Designing a minibinder for Aurora kinase

A phenylalanine on one strand of Aurora kinase marked the middle of this binding site, with hydrophobic neighbors nearby and charged residues farther out. The starting design, a 65-residue minibinder, met that surface with two helices joined by a loop.

Target sequence: MAGAPRTTDADLRLRTKTAEAVNRNRMPPPPPPPVPQNRPPCRRDSTDAKPQRLHLGLFEIGRPLGKGKFGRVYLVKHRQSGFLCALKVLEKAQIARENAEVHVRREIEVHGVLRHPGVLGFYNWFHDSRRIYLILEYAAGGELYRSLQKEGRFPERRAAKYAAQVAAALRYLHSKNVMHRDIKPENILVGLYGELKLADFGYSVHSPSNRRDTLCGTLDYLPPEMLAASKADYSRAIDQWTLGVLTYEFLTGEAPFEDSPLSTKRRIVSGDMKPLPASVSREAKDFVHSLLVLDPSKRLSFDDALEHPWILKHCDAE

Starting binder: MKKKLPKEQREYFLAIFEIMMADLSEEERKKKIKEQKEKFKPLIKILDKLWKEVKKELKEILEEE

The two are predicted to dock like this:
């Protein structure tokens, strides 16, 4: 039978109704906050002791900090205390249109239990009829990508300190059976004290539609096993490769396989990285080459990365 | 110029968030938040200055429509 004529009026109405249904109340409600069980009630005349109900009115909305796939991130102030945080707003209608309800739920569940200095703080979340709101740490230094663009590249001491922080955070994630799978400069924020914070934990699977708006492009960070189209295991070694690409970019200001899209894919699959400049130290070159290995099983582990001579040289100088 | 927030910001956030989620009456919560604000008063001044800059920036954006 020939392909059906384009969408019938009923088909369009069904797709519209599905999006509206998810937008209105099809999204599963967020899990309730943990409530202590069997705790005796507080006996007070004027009030019963209970957690504050989270809602948008608790916050004064400030300027936008960025735009995500499902909405925007805002700098906000908690009215009562004056603390500043980031509020990631996710549009339920957009999530429904992208059929991404499971991915959003996993972002909340995965990110919400992570506690590490190198991972962006996730404080809590709430929702209303139209939106899901994530209450996140405000990373005052903004995106690492912007610092890299402004400076061109980082001195080796700073690049080593950054690589160590990312490696430590990734090791922590792996100890929790979490693979980030989308490490790139846009997903690394600079915290209050100049420290790096991994962010954006919603993507357990790389999507072609998850293209970033930067000059680097998502393709530059993909490991060869994801491009080879074999049914290769997507192991946690993906994150070791991405650390290598990231470290190369810290040192040079460029991605190691950057070229036209077709040439970039060929270079990645063949391991044809651009040579590191002669000005880059031998130890730094060894660190990068030990991560950018085609065979995922032979990539430098995070334990060994944190003990690598390049890292020890610059991170023990304090 | 938004350069550095004091290193106390994480500590303050955690303290405030703990108070928000605790089983407290509204009166107890207000009292505990007030205590934390006094403890972190230098940080609060910095946050207020930052927020004033944010509000000024937002006003400029709205006027460009």
């Amino acid at each position: 039978m020939a392909g059906a004529p384009r969408t019938t009026d009923a088909d369009l109405r069904l797709r519209t109704k599905t999006a509206e249904a998810v937008n209105r109340n099809r999204m599963p409600p967020p899990p309730p906050p943990p409530v202590p069980q069997n705790r005796p009630p507080c006996r007070r005349d004027s009030t019963d002791a209970k957690p504050q109900r989270l809602h948008l009115g608790l916050f004064e909305i400030g300027r936008p900090l960025g735009k995500g796939k499902f909405g925007r991130v805002y700098l906000v102030k908690h009215r009562q205390s004056g603390f500043l945080c980031a509020l990631k707003v996710l549009e339920k209608a957009q999530i429904a249109r992208e059929n991404a309800e499971v991915h959003v739920r996993r972002e909340i569940e995965v990110h919400g239990v992570l506690r590490h200095p190198g991972v962006l703080g996730f404080y809590n979340w709430f929702h209303d009829s139209r939106r899901i709101y994530l209450i996140l740490e405000y990373a005052a230094g903004g995106e690492l990508y912007r610092s890299l663009q402004k400076e061109g590249r980082f001195p080796e001491r700073r690049a080593a300190k950054y690589a160590a922080q990312v490696a430590a955070a990734l090791r922590y994630l792996h100890s929790k059976n979490v693979m980030h799978r989308d490490i790139k400069p846009e997903n690394i924020l600079v915290g209050l004290y100049g420290e790096l914070k991994l962010a954006d934990f919603g993507y357990s699977v790389h999507s072609p539609s998850n293209r970033r708006d930067t000059l680097c492009g998502t393709l530059d960070y993909l490991p060869p096993e994801m491009l080879a189209a074999s049914k290769a295991d997507y192991s946690r070694a993906i994150d070791q490769w991405t650390l290598g690409v990231l470290t190369y970019e810290f040192l040079t200001g460029e991605a190691p396989f950057e070229d036209s899209p077709l040439s970039t894919k060929r270079r990645i699959v063949s391991g044809d990285m651009k040579p590191l400049p002669a000005s880059v130290s031998r130890e730094a070159k060894d660190f990068v080459h030990s991560l950018l290995v085609l065979d995922p099983s032979k990539r430098l582990s995070f334990d060994d990365a944190l003990e690598h001579p390049w890292i020890l040289k610059h991170c023990d100088a304090e | 110029m938004k350069k550095k927030l004091p290193k106390e910001q994480r500590e303050y956030f955690l303290a405030i968030f703990e108070i928000m989620m605790a089983d407290l009456s509204e009166e107890e919560r207000k009292k505990k938040i007030k205590e934390q604000k006094e403890k972190f008063k230098p940080l609060i001044k910095i946050l207020d200055k930052l927020w004033k800059e944010v509000k000024k920036e937002l006003k400029e954006i709205l006027e460009e429509e």

That phenylalanine, target F83, lay against binder Y12, F13 and I16 in the first helix, while binder W51 in the second rested on the adjoining strands. Every structure and every verdict on binding here came from computation, and none from measurement. Each variant was made from, and compared with, the best design so far, called the parent. All mutations were in the binder.

1. Under I16T and R29N, predicted affinity fell sharply, and the parent was kept. Binder I16 had rested against target S81 and F83, while R29, in the second helix, had hydrogen-bonded to the backbone of target K50 and leaned on target Q52. Threonine offers less hydrophobic surface and asparagine less reach, so either could have hurt. The variant could not be placed reliably, leaving its contacts unknown.

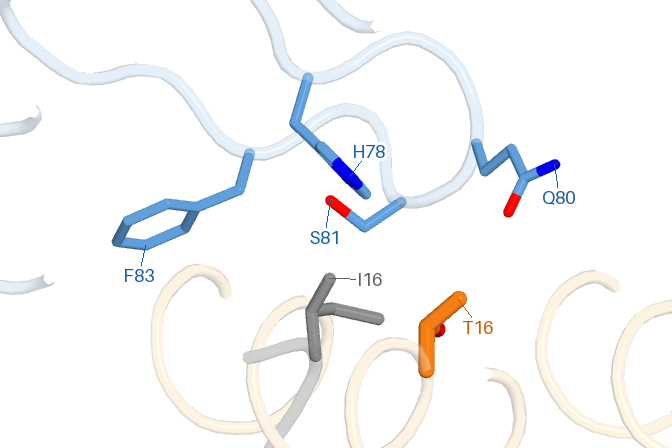
I16T beside target H78, Q80, S81 and F83, with the old side chain gray, the new one orange and target residues blue. In every panel, a dashed line is a polar contact in that particular model; the text follows the consensus of the predictions, so the two can differ.

2. Carrying Q9E and F17Y, the design was predicted to bind more weakly than the parent, and it was dropped. Both positions lay in the first helix, Q9 against target L192 and F17 against target Y123 and N124. A new charge or hydroxyl may have been costly beside these largely nonpolar partners, but there was no dependable model of the complex to check this against.

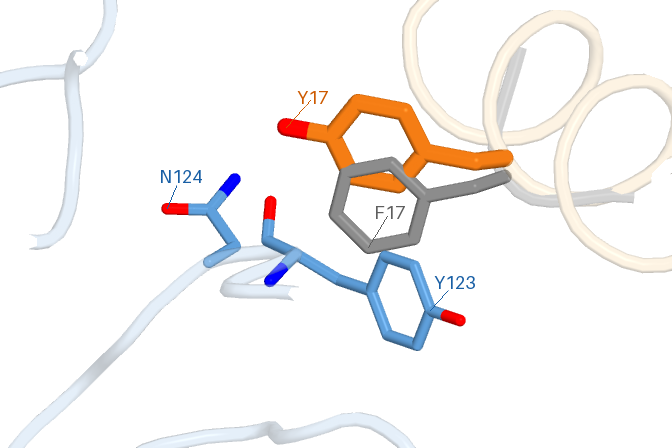
F17Y, laid onto the parent's pose, beside target Y123 and N124.

3. For D23P with L58Y, the prediction was a far better binder, and it became the parent. In the loop, D23 had formed a salt bridge with target R39, whereas proline only grazed target A49, K50 and P51. In the second helix, L58 had hardly reached target I61, but tyrosine lay against target R63 and P64. Binder K55 also gained a salt bridge to target E60, while binder E57 lost one to target R63. A stiffer loop, broader aromatic packing or both could explain the gain.

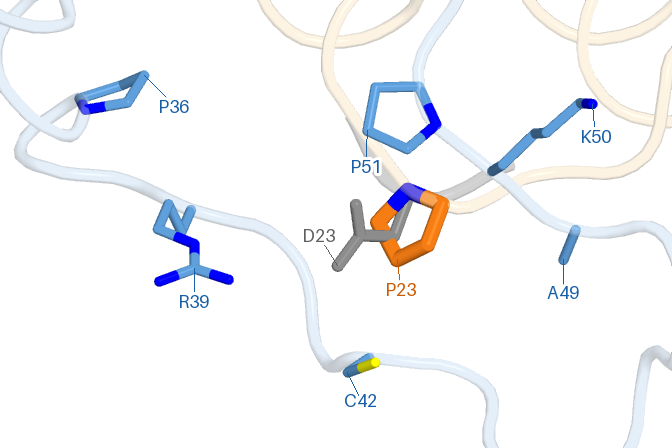
D23P with target R39, A49, K50 and P51.

4. Next came M20N, L24W and Y58L, which gave a much looser predicted binder and were discarded. Binder M20, late in the first helix, and L24, in the loop, had made backbone-to-backbone hydrogen bonds with target Q52 and K50, respectively. M20 had also touched target H78. The new side chains may have disturbed that arrangement, while Y58L removed the ring beside target R63 and P64. With no trustworthy placement of the variant, the cause stayed open.

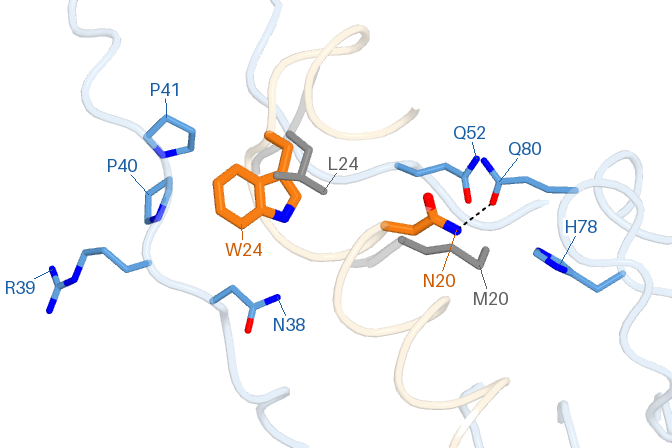
M20N and L24W near target R39, P40, Q52 and H78.

5. With I16T and M21L in place, modelled binding was far worse, so the parent stayed. In the first helix, position 16 shifted its contact from target S81 to F83, and leucine at 21 met target L54 just as methionine had. These modest changes did not explain so large a drop. I16T had now appeared in two poor variants, suggesting a need for hydrophobic bulk there, though it was never tested alone.

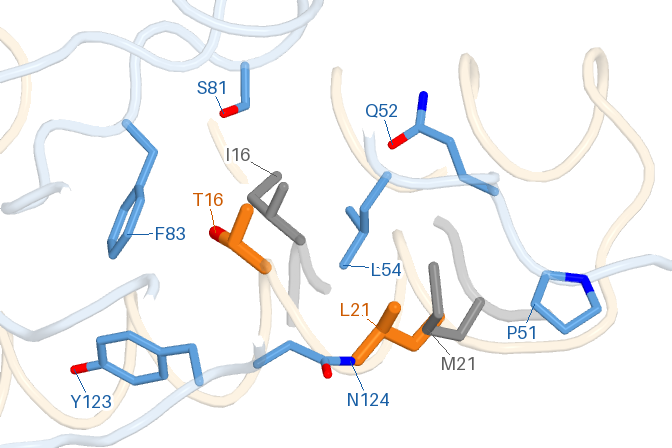
M21L and I16T with target Q52, L54, S81 and F83.

6. Once M20N and W51N were introduced, predicted binding became much weaker, and neither was kept. W51 had spread across target E60, I61, G62, L75, V76, K77 and L84. A broad indole ring suits such a patch of hydrophobic groups and side-chain stems, which small, polar asparagine could hardly cover. Still, the variant's position on the target was uncertain, and M20N may have shared the blame.

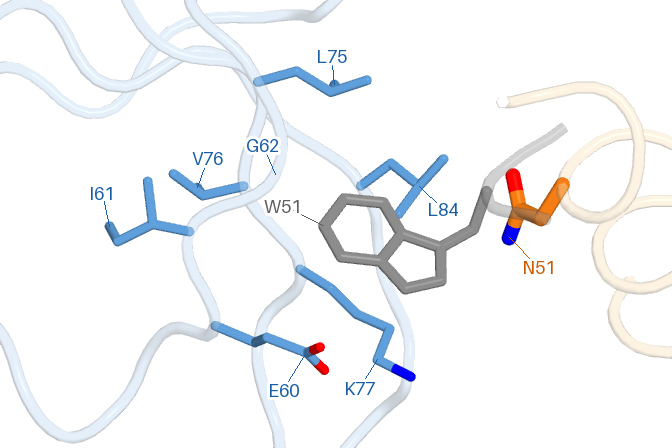
W51N, laid onto the parent's pose, with target E60, G62, L75, K77 and L84.

7. Under F13L and V54Q, computed affinity went up, giving a new parent. Leucine at 13 kept the contacts with target F83 and Y123 but gave up those with C85 and I135. In the second helix, glutamine at 54 preserved valine's packing against target R63 and L75 and added a hydrogen bond to R63. Binder E57 also regained its salt bridge to that arginine. Better polar pairing was a plausible cause, although F13L may have contributed.

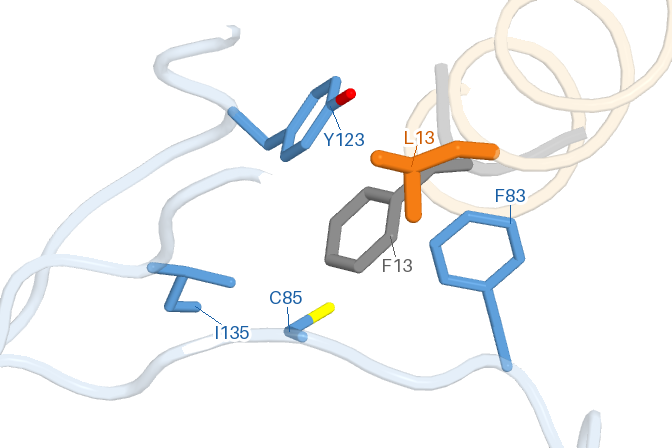
F13L with target F83, C85, Y123 and I135.

8. Carrying A22I and R29S, the binder was expected to be far weaker than the parent and was set aside. Loop position 22 only skimmed the target before and after. Serine at 29, however, lost arginine's hydrogen bond to the backbone of target K50 and most of its contact with target Q52. Also gone were binder L24's backbone bond to target K50, binder R10's salt bridge to target E137 and binder L14's contact with target Y123. The long arginine may have helped seat the surrounding interface.

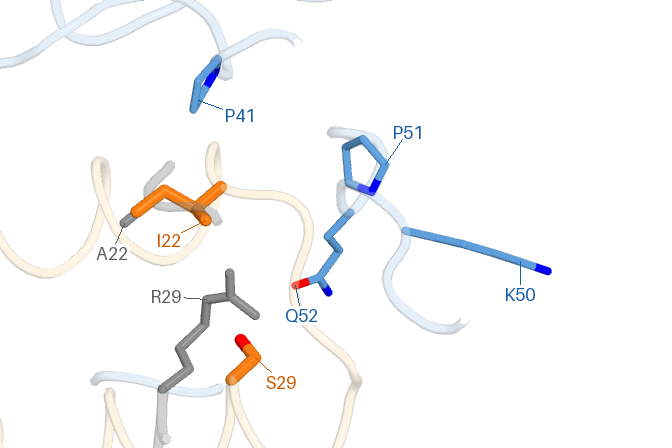
R29S and A22I near target K50, P51 and Q52.

9. L13S with L24F was predicted to be a neutral change, and the parent remained. Serine at 13 still touched target Y123 but no longer F83. Phenylalanine at 24 kept the bond to target K50, which used only backbone atoms. Both positions seemed fairly tolerant, unless opposing effects cancelled.

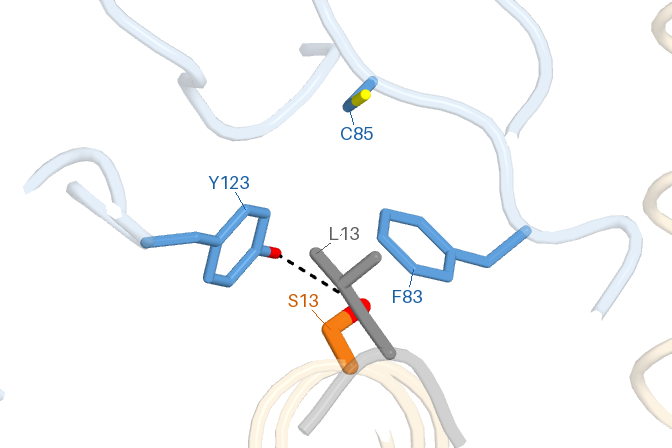
L13S beside target F83, C85 and Y123.

10. The next pair, S25T and Q54E, gave a binder modelled as about as tight as the parent and was not adopted. Threonine settled against target A49, which the loop serine had only brushed. Glutamate at 54 replaced the hydrogen bond to target R63 with a salt bridge, stayed against target L75 and hydrogen-bonded to target Y138. Meanwhile binder E57 lost its own bridge to R63, so one ion pair may simply have replaced another.

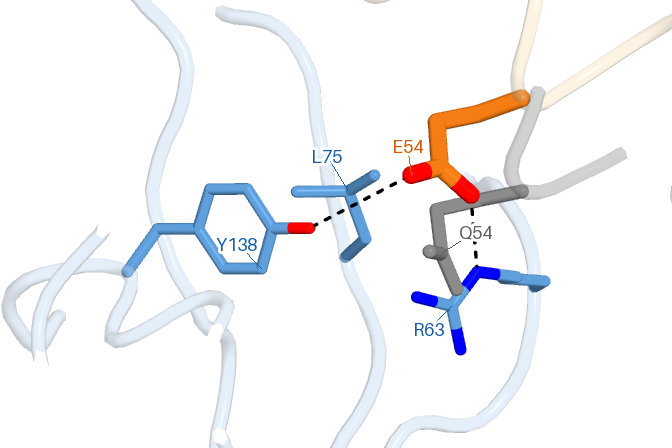
Q54E with target R63, L75 and Y138.

11. With P6E, L13I and L47F in place, the target was predicted to be engaged better, and all three passed into the new parent. Early in the first helix, P6 had touched target Y193 and E195. Glutamate instead formed a salt bridge with target K197, despite the nearby negative charge of E195. Isoleucine at 13 retained target F83 and Y123, and phenylalanine at 47, in the second helix, retained target F83 and L84. Binder L50 lost contact with target L84, and binder K55 its bridge to target E60. The new ion pair or a closer hydrophobic fit may have outweighed those losses.

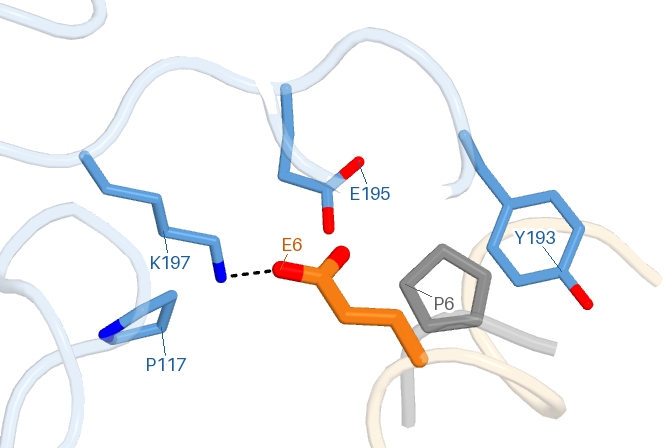
P6E near target P117, Y193, E195 and K197.

12. Once I44G and F47L were introduced, predicted binding became neither tighter nor weaker, and the parent stood. In the second helix, I44 had scarcely met target S81, and glycine made no lasting contact. Leucine at 47 kept target L84 but lost F83. Binder K37 lost its hydrogen bond to the backbone of target Q80, perhaps offset by new packing of binder R10 on target P117 and binder L50 on target L84 and Y138. A ring at 47 appeared dispensable.

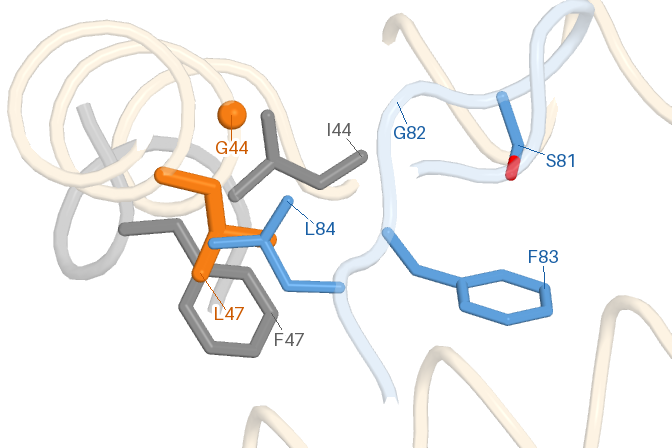
F47L and I44G with target S81, G82, F83 and L84.

13. Under L5R, F47Y and K55S, computed affinity held steady, so none was carried forward. Arginine at 5 lay against target Y193 as leucine had, tyrosine at 47 kept target F83 and L84, and serine at 55 gave up only a faint contact with target E60. Binder K3 gained a salt bridge to target E318, while binder R10 lost its bridge to target E137 and sat near the like-charged target R115. These shifts may have balanced out.

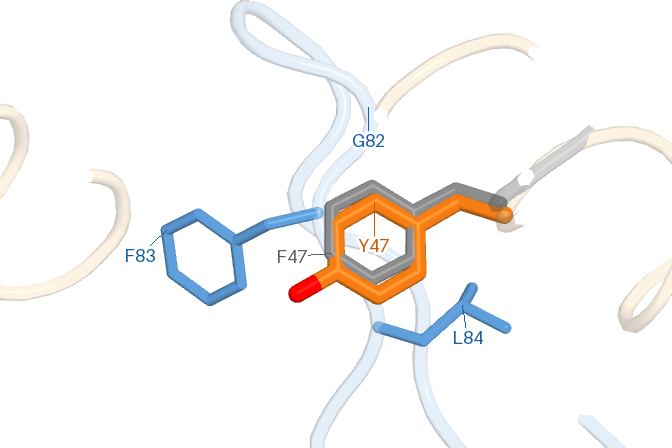
F47Y beside target G82, F83 and L84.

14. Carrying F17Y and M20H, the design was predicted to be a weaker binder, and the parent was retained. Tyrosine at 17 kept target L54, F83 and I135 but lost Y123 and N124. Histidine at 20 preserved the backbone bond to target Q52, added hydrogen bonds to target Q52 and H78, and reached target L54 and L58. Yet binder R10 lost its salt bridge to target E137 and its bonds to the backbone of target H116 and V119. Both variants containing F17Y fared worse, hinting that the hydroxyl fitted poorly, though neither isolated it.

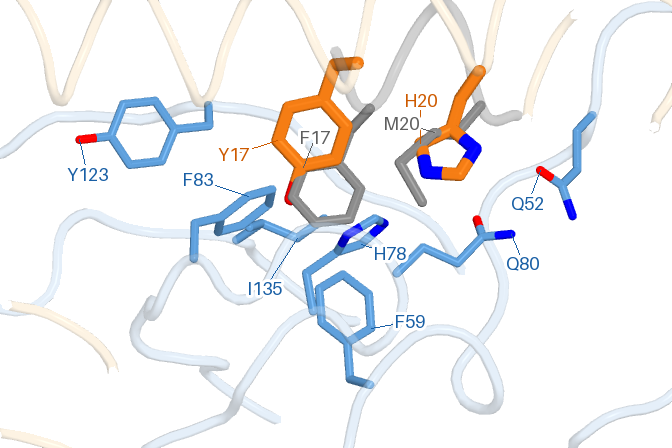
F17Y and M20H with target Q52, H78, F83, Y123 and I135.

The best design was variant 11, predicted to bind far better than the start. It carried P6E, F13I, D23P, L47F, V54Q and L58Y.

Final binder: MKKKLEKEQREYILAIFEIMMAPLSEEERKKKIKEQKEKFKPLIKIFDKLWKEQKKEYKEILEEE

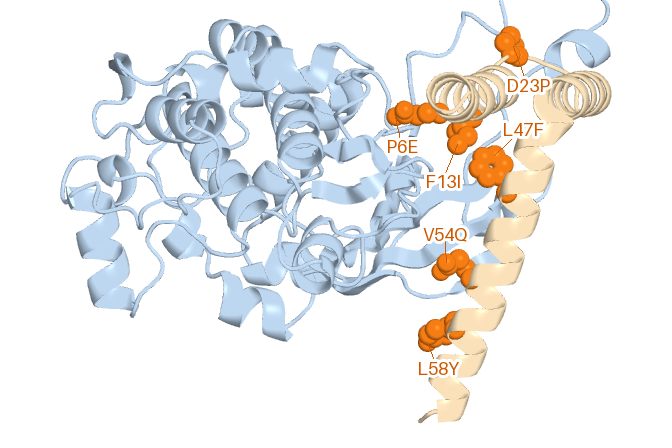
The final complex, with the target pale blue, the binder pale orange and side chains that differ from the start as orange spheres.

Against this target, the predictions favored a hydrophobic center: binder I16 and F17 around target F83, methionine at 20 beside target H78, and the broad W51 ring over target G62, L75 and L84. Around it, they favored hydrogen bonds to the backbone of target K50 and Q52, supplied by the binder's backbone at 20 and 24 and by a long arginine at 29. Target R63 was well served by glutamine or glutamate at 54 and tyrosine at 58. The best design also had proline at 23, glutamate at 6 facing target K197, and arginine at 10 facing target E137.

Binder positions 5, 13, 24, 25, 44, 47 and 55 appeared more forgiving. The predictions argued against small polar replacements at 16, 20, 29 and 51, and against tyrosine at 17. Because mutations always came in groups, each of these preferences remained an inference.